# A nanobody against a Rhodospirillales PepSY domain

A binder for this site on a PepSY domain-containing protein from Rhodospirillales has to cover greasy side chains and exposed backbone along a short strand, while accommodating the arginines and acids around it. Burying the first kind of surface risks stranding a charge on the second.

Target sequence: MHRRLLLAGLMLALPARAQPLLPLPEAVRRVEARYLGRMIEAEVVPGRYHEMTPVVYELRWLTPRGDVLRIRVSAVDGALLDVNGQGMLEARRP

Starting nanobody: QVQLVESGGGLVQVGGSLRLSCVVSGSIFSGYSVGWYRQAPGKRREMVADIFPSGNTDYAGSVKGRFTISRDNAKKTSYLQMNNVKPEDTGVYYCRLDPYYDYWGQGTQVTVSS

Numbering is sequential along each chain, not by an antibody scheme. All structures and outcomes here come from computational prediction, and none has been measured at the bench. Edits are always to the nanobody, and each trial is compared with the parent, the best design so far.

## The central strand and its approaches

Trial 1 makes Y32->H in CDR1 and F52->I in CDR2, and ranks far worse. In the parent, Y32 hydrogen-bonds to target D77 and rests on target A79, while F52 covers target L80 through V83. Both replacements are smaller, and the variant cannot be placed reliably.

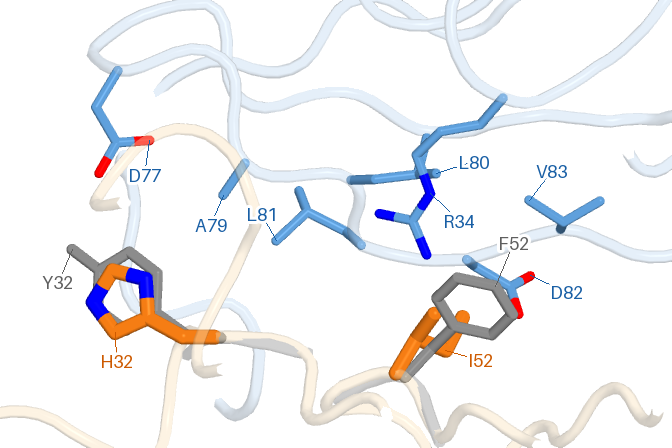
Y32->H and F52->I overlaid on the parent's pose near target D77, A79 and L80–V83, with old side chains gray, new ones orange and target residues blue. The close-ups each come from a single predicted structure, whose polar contacts are dashed; the text goes by what most predictions agree on, which may be fewer bonds.

Trial 2 pairs S33->Y in CDR1 with Y101->R in CDR3, and underperforms badly in silico. Serine's hydrogen bond to the target L80 backbone gives way to a glancing contact, and binder D98 loses its bond to that backbone too. Y101 has no lasting partner, but arginine there sits near the like charge of target R30. Crowding and repulsion are both plausible causes.

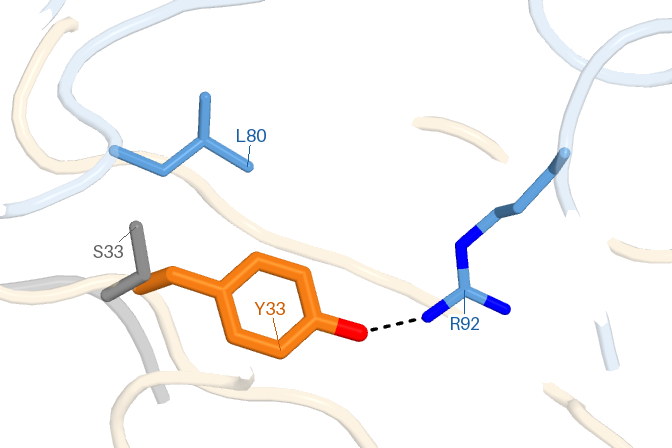
S33->Y beside target L80 and R92.

Trial 3, D98->Y in CDR3, is predicted to be strongly deleterious. The aspartate forms a salt bridge with target R34 and a hydrogen bond with the target L80 backbone. Tyrosine yields no dependable complex, suggesting that this spot needs a compact acid.

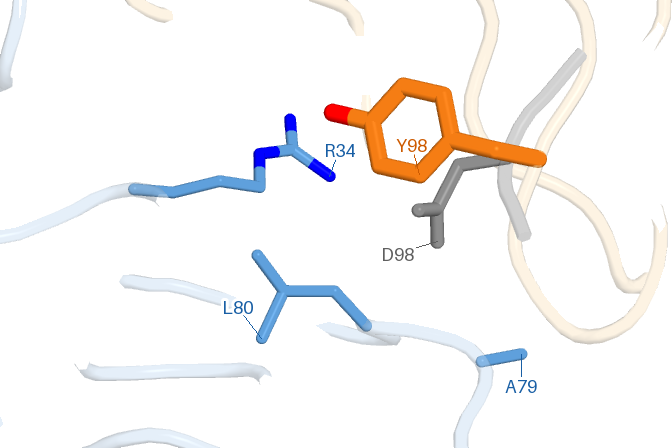
D98->Y overlaid on the parent's pose near target R34, A79 and L80.

Trial 4 combines S30->R and Y32->F in CDR1 with P53->L in CDR2, and ranks far worse. S30 only grazes the target, but phenylalanine lacks the hydroxyl that reaches target D77, and leucine replaces a rigid ring lying against target L81. With no trustworthy pose, the causes cannot be separated.

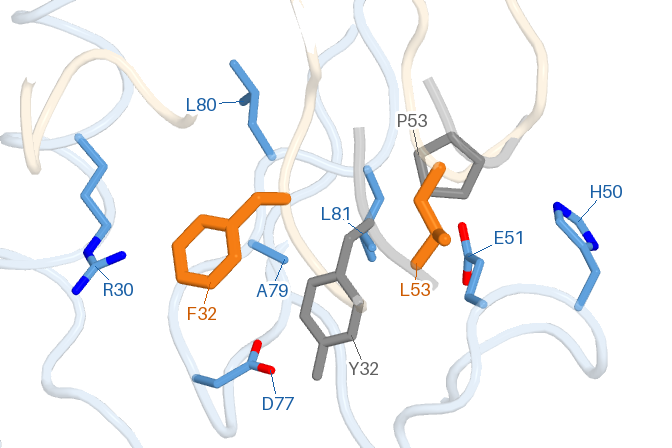
P53->L and Y32->F near target H50, D77, A79 and L81.

In trial 5, F52->L alone underperforms by a wide margin, again without a reliable pose. Leucine is still hydrophobic, so the target's L80–V83 stretch probably needs the broad, flat face of the ring.

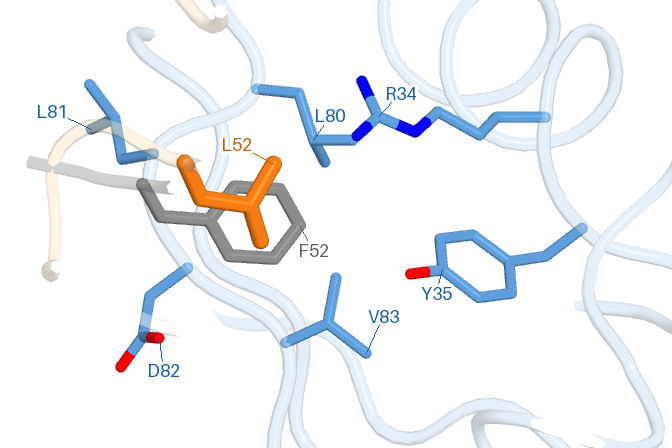
F52->L beside target L80–V83.

## CDR3 and the rim of the site

Trial 6, Y100->P in CDR3, ranks better and becomes the parent. Tyrosine only brushes target D77, whereas proline settles against target D77 and A79, perhaps by reshaping the loop. The gain comes despite binder D98 losing its hydrogen bond to the target L80 backbone.

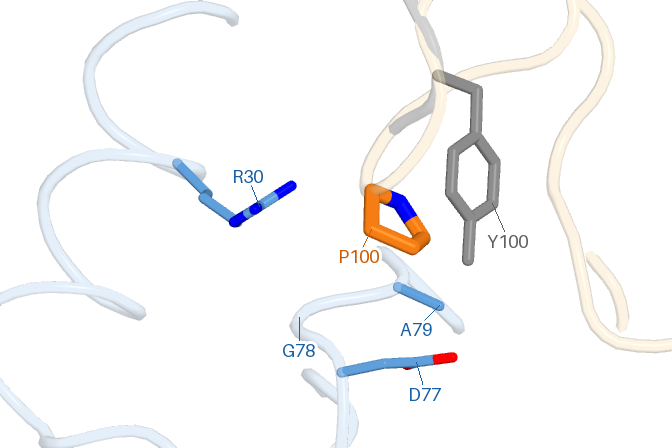
Y100->P near target R30, D77 and A79, with the old binder overlaid on the new pose.

Trial 7 changes CDR1 with G31->F, Y32->M and S33->Y, and is predicted to be highly deleterious. No credible complex emerges. The edits put a ring where glycine skims the target and remove the side chains that hydrogen-bond to target D77 and L80, any of which could matter.

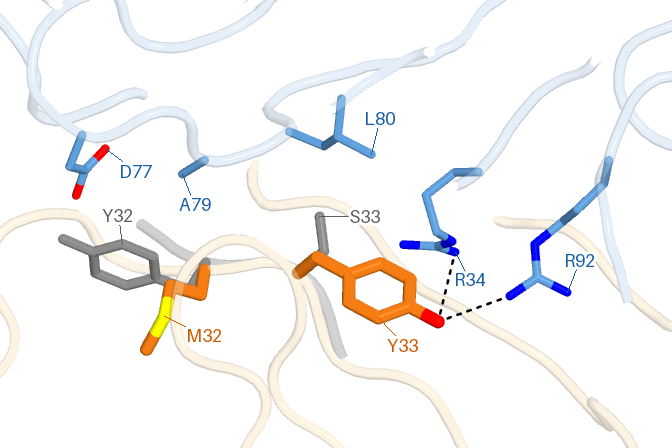
Y32->M and S33->Y near target D77, A79, L80 and R92.

Trial 8 joins D58->L in CDR2 to P99->R in CDR3. It outperforms the parent, and both edits carry forward. Here D58 lies against target M88 and L89, a greasy patch that should suit leucine, which also reaches target R92. R99 gives up proline's contact with target R34 and finds no stable partner. Nearby, binder D102 gains a salt bridge to target R34, and the P100 backbone bonds to target R30. Binder P100 leaves target A79, and S54 loses a backbone bond to target L81. Neither edit can claim the credit alone.

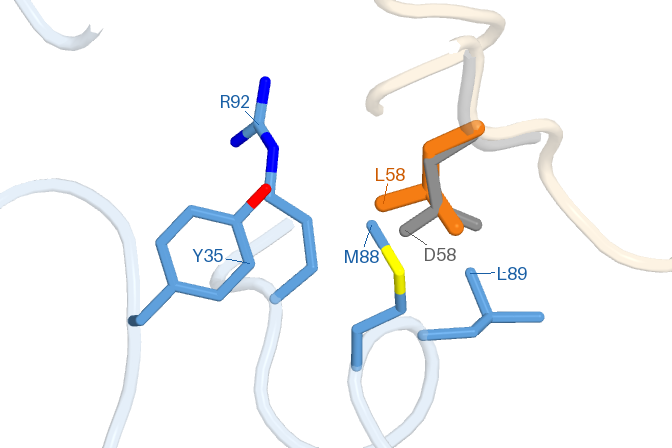
D58->L among target Y35, M88, L89 and R92.

Trial 9, S54->Y in CDR2 with R96->E in CDR3, ranks far worse. Glutamate turns a like-charge encounter with target R34 into a salt bridge, which looks favorable. However, tyrosine trades serine's hydrogen bond to target D82 for contact with target H50, and binder F52 slips off target L81. These losses may outweigh the new ion pair.

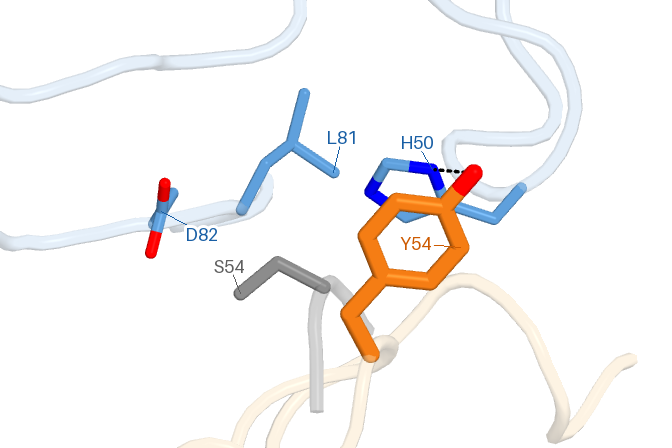
S54->Y near target H50, L81 and D82.

Trial 10 makes S30->N in CDR1 and P100->L in CDR3, and underperforms heavily. Asparagine touches target M52, and leucine still meets target D77 but lacks the backbone bond to target R30. Binder R99 now engages target D77 and A79, while binder Y32 loses both, a possibly costly exchange.

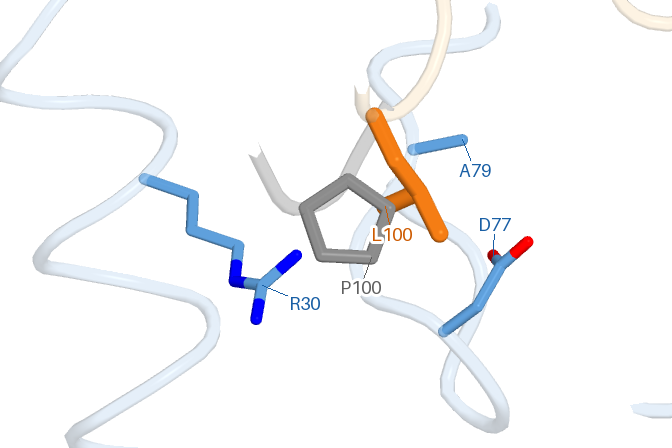
P100->L near target R30, D77 and A79.

Trial 11 brings I28->R in CDR1 together with R96->K and R99->A in CDR3. The set is predicted to be beneficial and becomes the parent. Where isoleucine had no lasting contact, R28 lies on target M52 and forms a salt bridge with target D77. K96 remains near target R34 but no longer presses on it or approaches target R92, and A99, like the arginine, has no regular partner. The new bridge and reduced repulsion may both help.

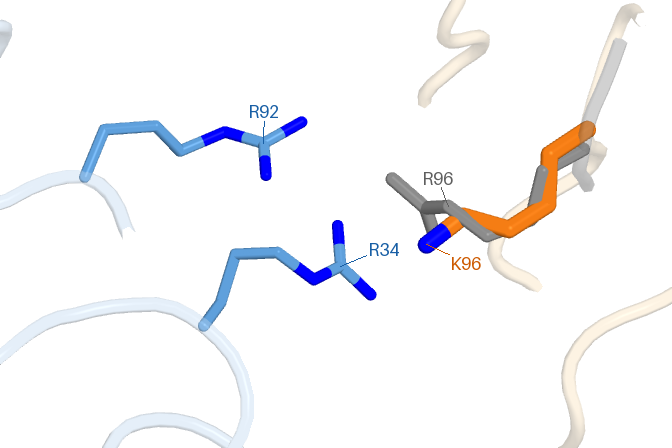
R96->K near target R34 and R92.

## The charged flanks

Trial 12, D50->K in CDR2, ranks far worse. Reversing the charge removes a salt bridge to target R92, and the lysine merely grazes target L80. Binder Y37, in the framework, and L58 also lose target R92, suggesting that the acid holds this arginine in place for its neighbors.

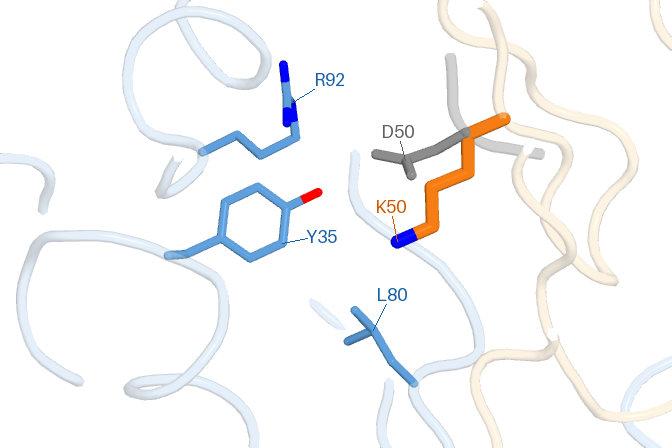
D50->K near target Y35, L80 and R92.

Trial 13, P100->Y, is predicted to be neutral, so proline stays. The restored tyrosine keeps the backbone bond to target R30 and the contact with target D77, and also leans on that arginine. Proline's earlier advantage apparently depends on the surrounding sequence.

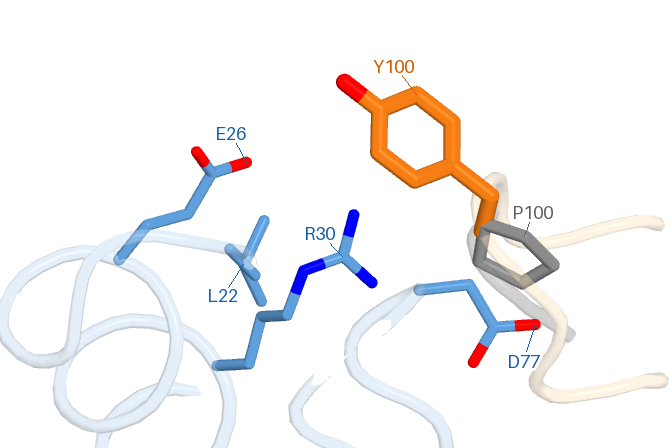
P100->Y near target L22, E26, R30 and D77.

Trial 14 introduces Y32->D, S54->D and P100->E, one in each CDR, and underperforms severely. D32 and E100 lose hold of the target, where acidic D77 may repel them, and binder R28 loses its bridge to that residue. D54 pairs with target R48 and R72, but sits close to the like charges of target E51 and D82.

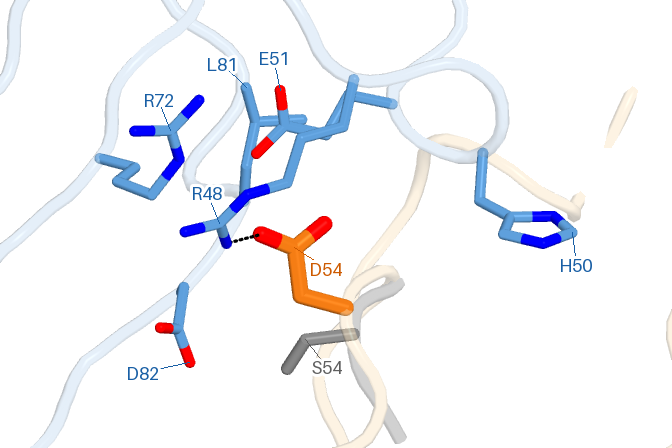
S54->D among target R48, E51, R72 and D82.

Trial 15 combines P53->S, L58->E and P100->Y, and ranks far worse. Serine swaps packing on target L81 for hydrogen bonds to its backbone. Glutamate adds a salt bridge to target R92 and hydrogen bonds to target Y35 and the L89 backbone. Y100 keeps proline's contacts and is neutral alone, so suspicion falls on the CDR2 edits. The contacts do not explain the drop, though burying polar groups against hydrophobic ones may be costly.

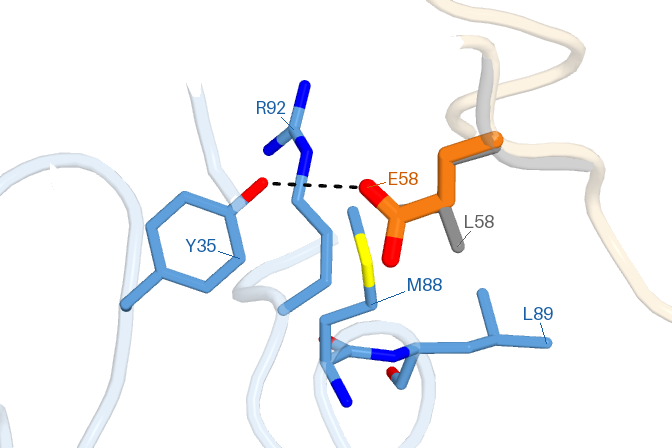
L58->E among target Y35, M88, L89 and R92.

Trial 16, S54->Y by itself, is predicted to be deleterious. The ring lies along target Y49, H50 and E51 and gives up the hydrogen bond to target D82. As in trial 9, the added packing does not appear to replace a small, well-placed hydroxyl.

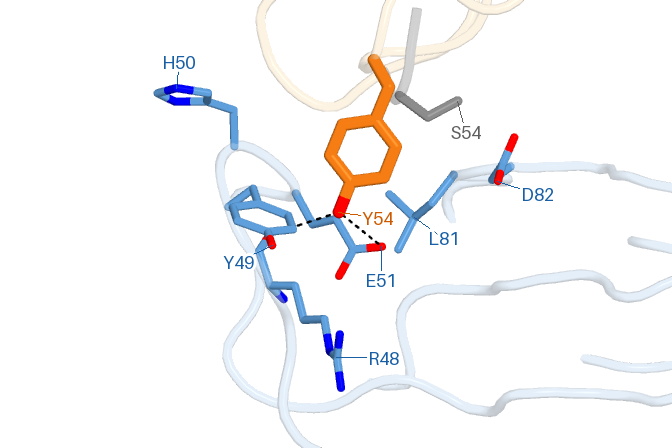
S54->Y near target Y49, H50, E51 and D82.

## The strand's side chains and backbone

Trial 17 makes R28->K, F52->M and D98->N, and ranks far worse. Lysine loses the bridge to target D77, and uncharged asparagine loses the one to target R34. Methionine keeps target D82 and V83 but uncovers target L80 and L81. Each edit looks conservative, yet each drops a contact.

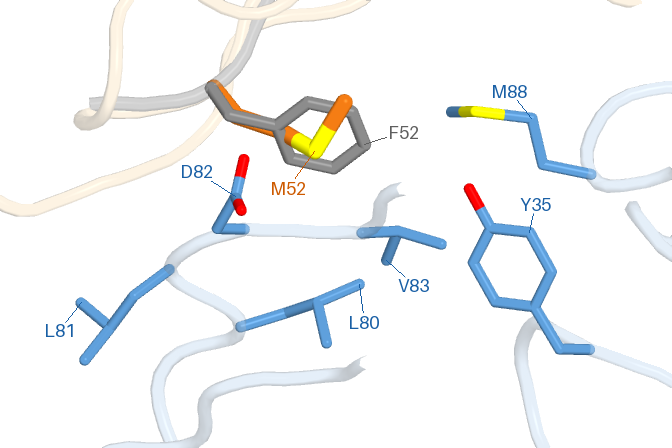
F52->M beside target L80–V83.

Trial 18, with F52->A, S54->W and D98->N, underperforms sharply and has no convincing pose. It removes the ring over the strand, the hydroxyl at target D82 and the charge facing target R34 all at once.

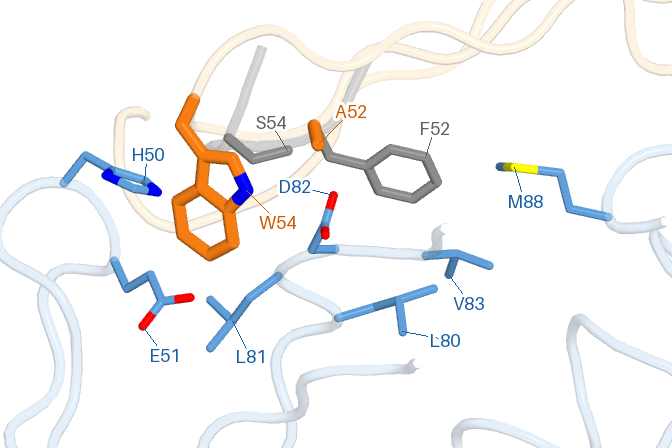
S54->W and F52->A overlaid on the parent's pose near target H50, E51 and L80–V83.

Trial 19, S33->T in CDR1, ranks about the same and is not kept. Threonine preserves the hydrogen bond to the target L80 backbone, so there seems to be room for a methyl group. Binder F52 also reaches target M88, with no evident benefit.

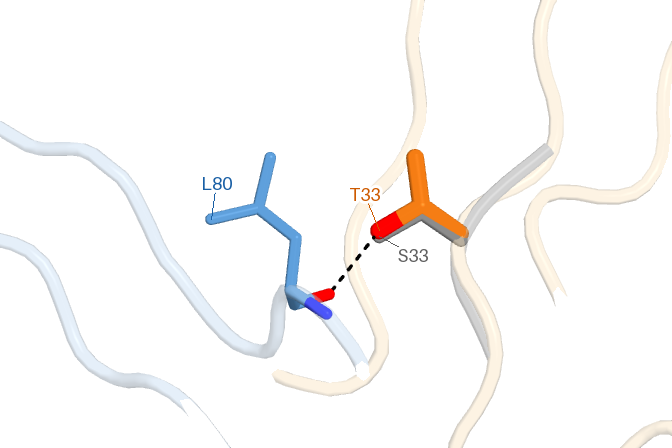
S33->T beside target L80.

## What the target wants

The best design is the one from trial 11, carrying I28->R, D58->L, R96->K, P99->A and Y100->P. It ranks far better than the start, and its interface is predicted with confidence.

Final nanobody: QVQLVESGGGLVQVGGSLRLSCVVSGSRFSGYSVGWYRQAPGKRREMVADIFPSGNTLYAGSVKGRFTISRDNAKKTSYLQMNNVKPEDTGVYYCKLDAPYDYWGQGTQVTVSS

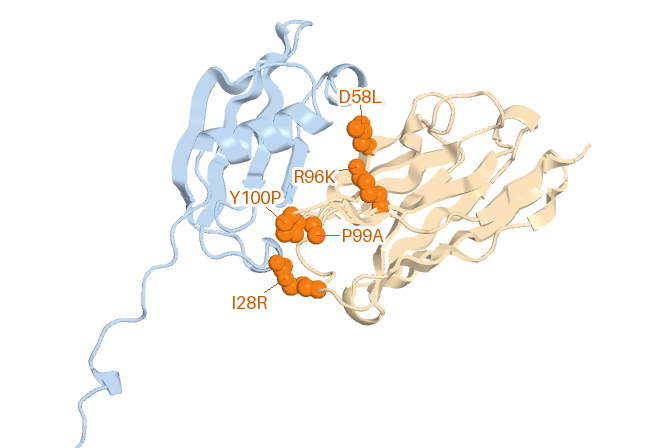
The final complex, with the target pale blue, the binder pale orange and side chains that differ from the start as orange spheres.

The predictions favor a binder with phenylalanine at 52 over target L80–V83, and acids at 50 and 98 facing target R92 and R34. Single edits support all three. They also favor small hydroxyl side chains beside the strand: serine or threonine at 33 for the target L80 backbone, and serine at 54 for target D82.

Evidence from combined edits points to binder Y32 and R28 around target D77, binder P53 on target L81, and leucine at 58 against target M88 and L89. Binder position 100 accepts proline or tyrosine in the final background.

The changes to avoid are shrinking the ring at binder position 52, removing the acids at 50 and 98, and putting bulky rings at 33 or 54. Extra acids near target D77 or D82 also look unfavorable, and a new salt bridge is no guarantee of a better rank when existing packing or hydrogen bonds are lost.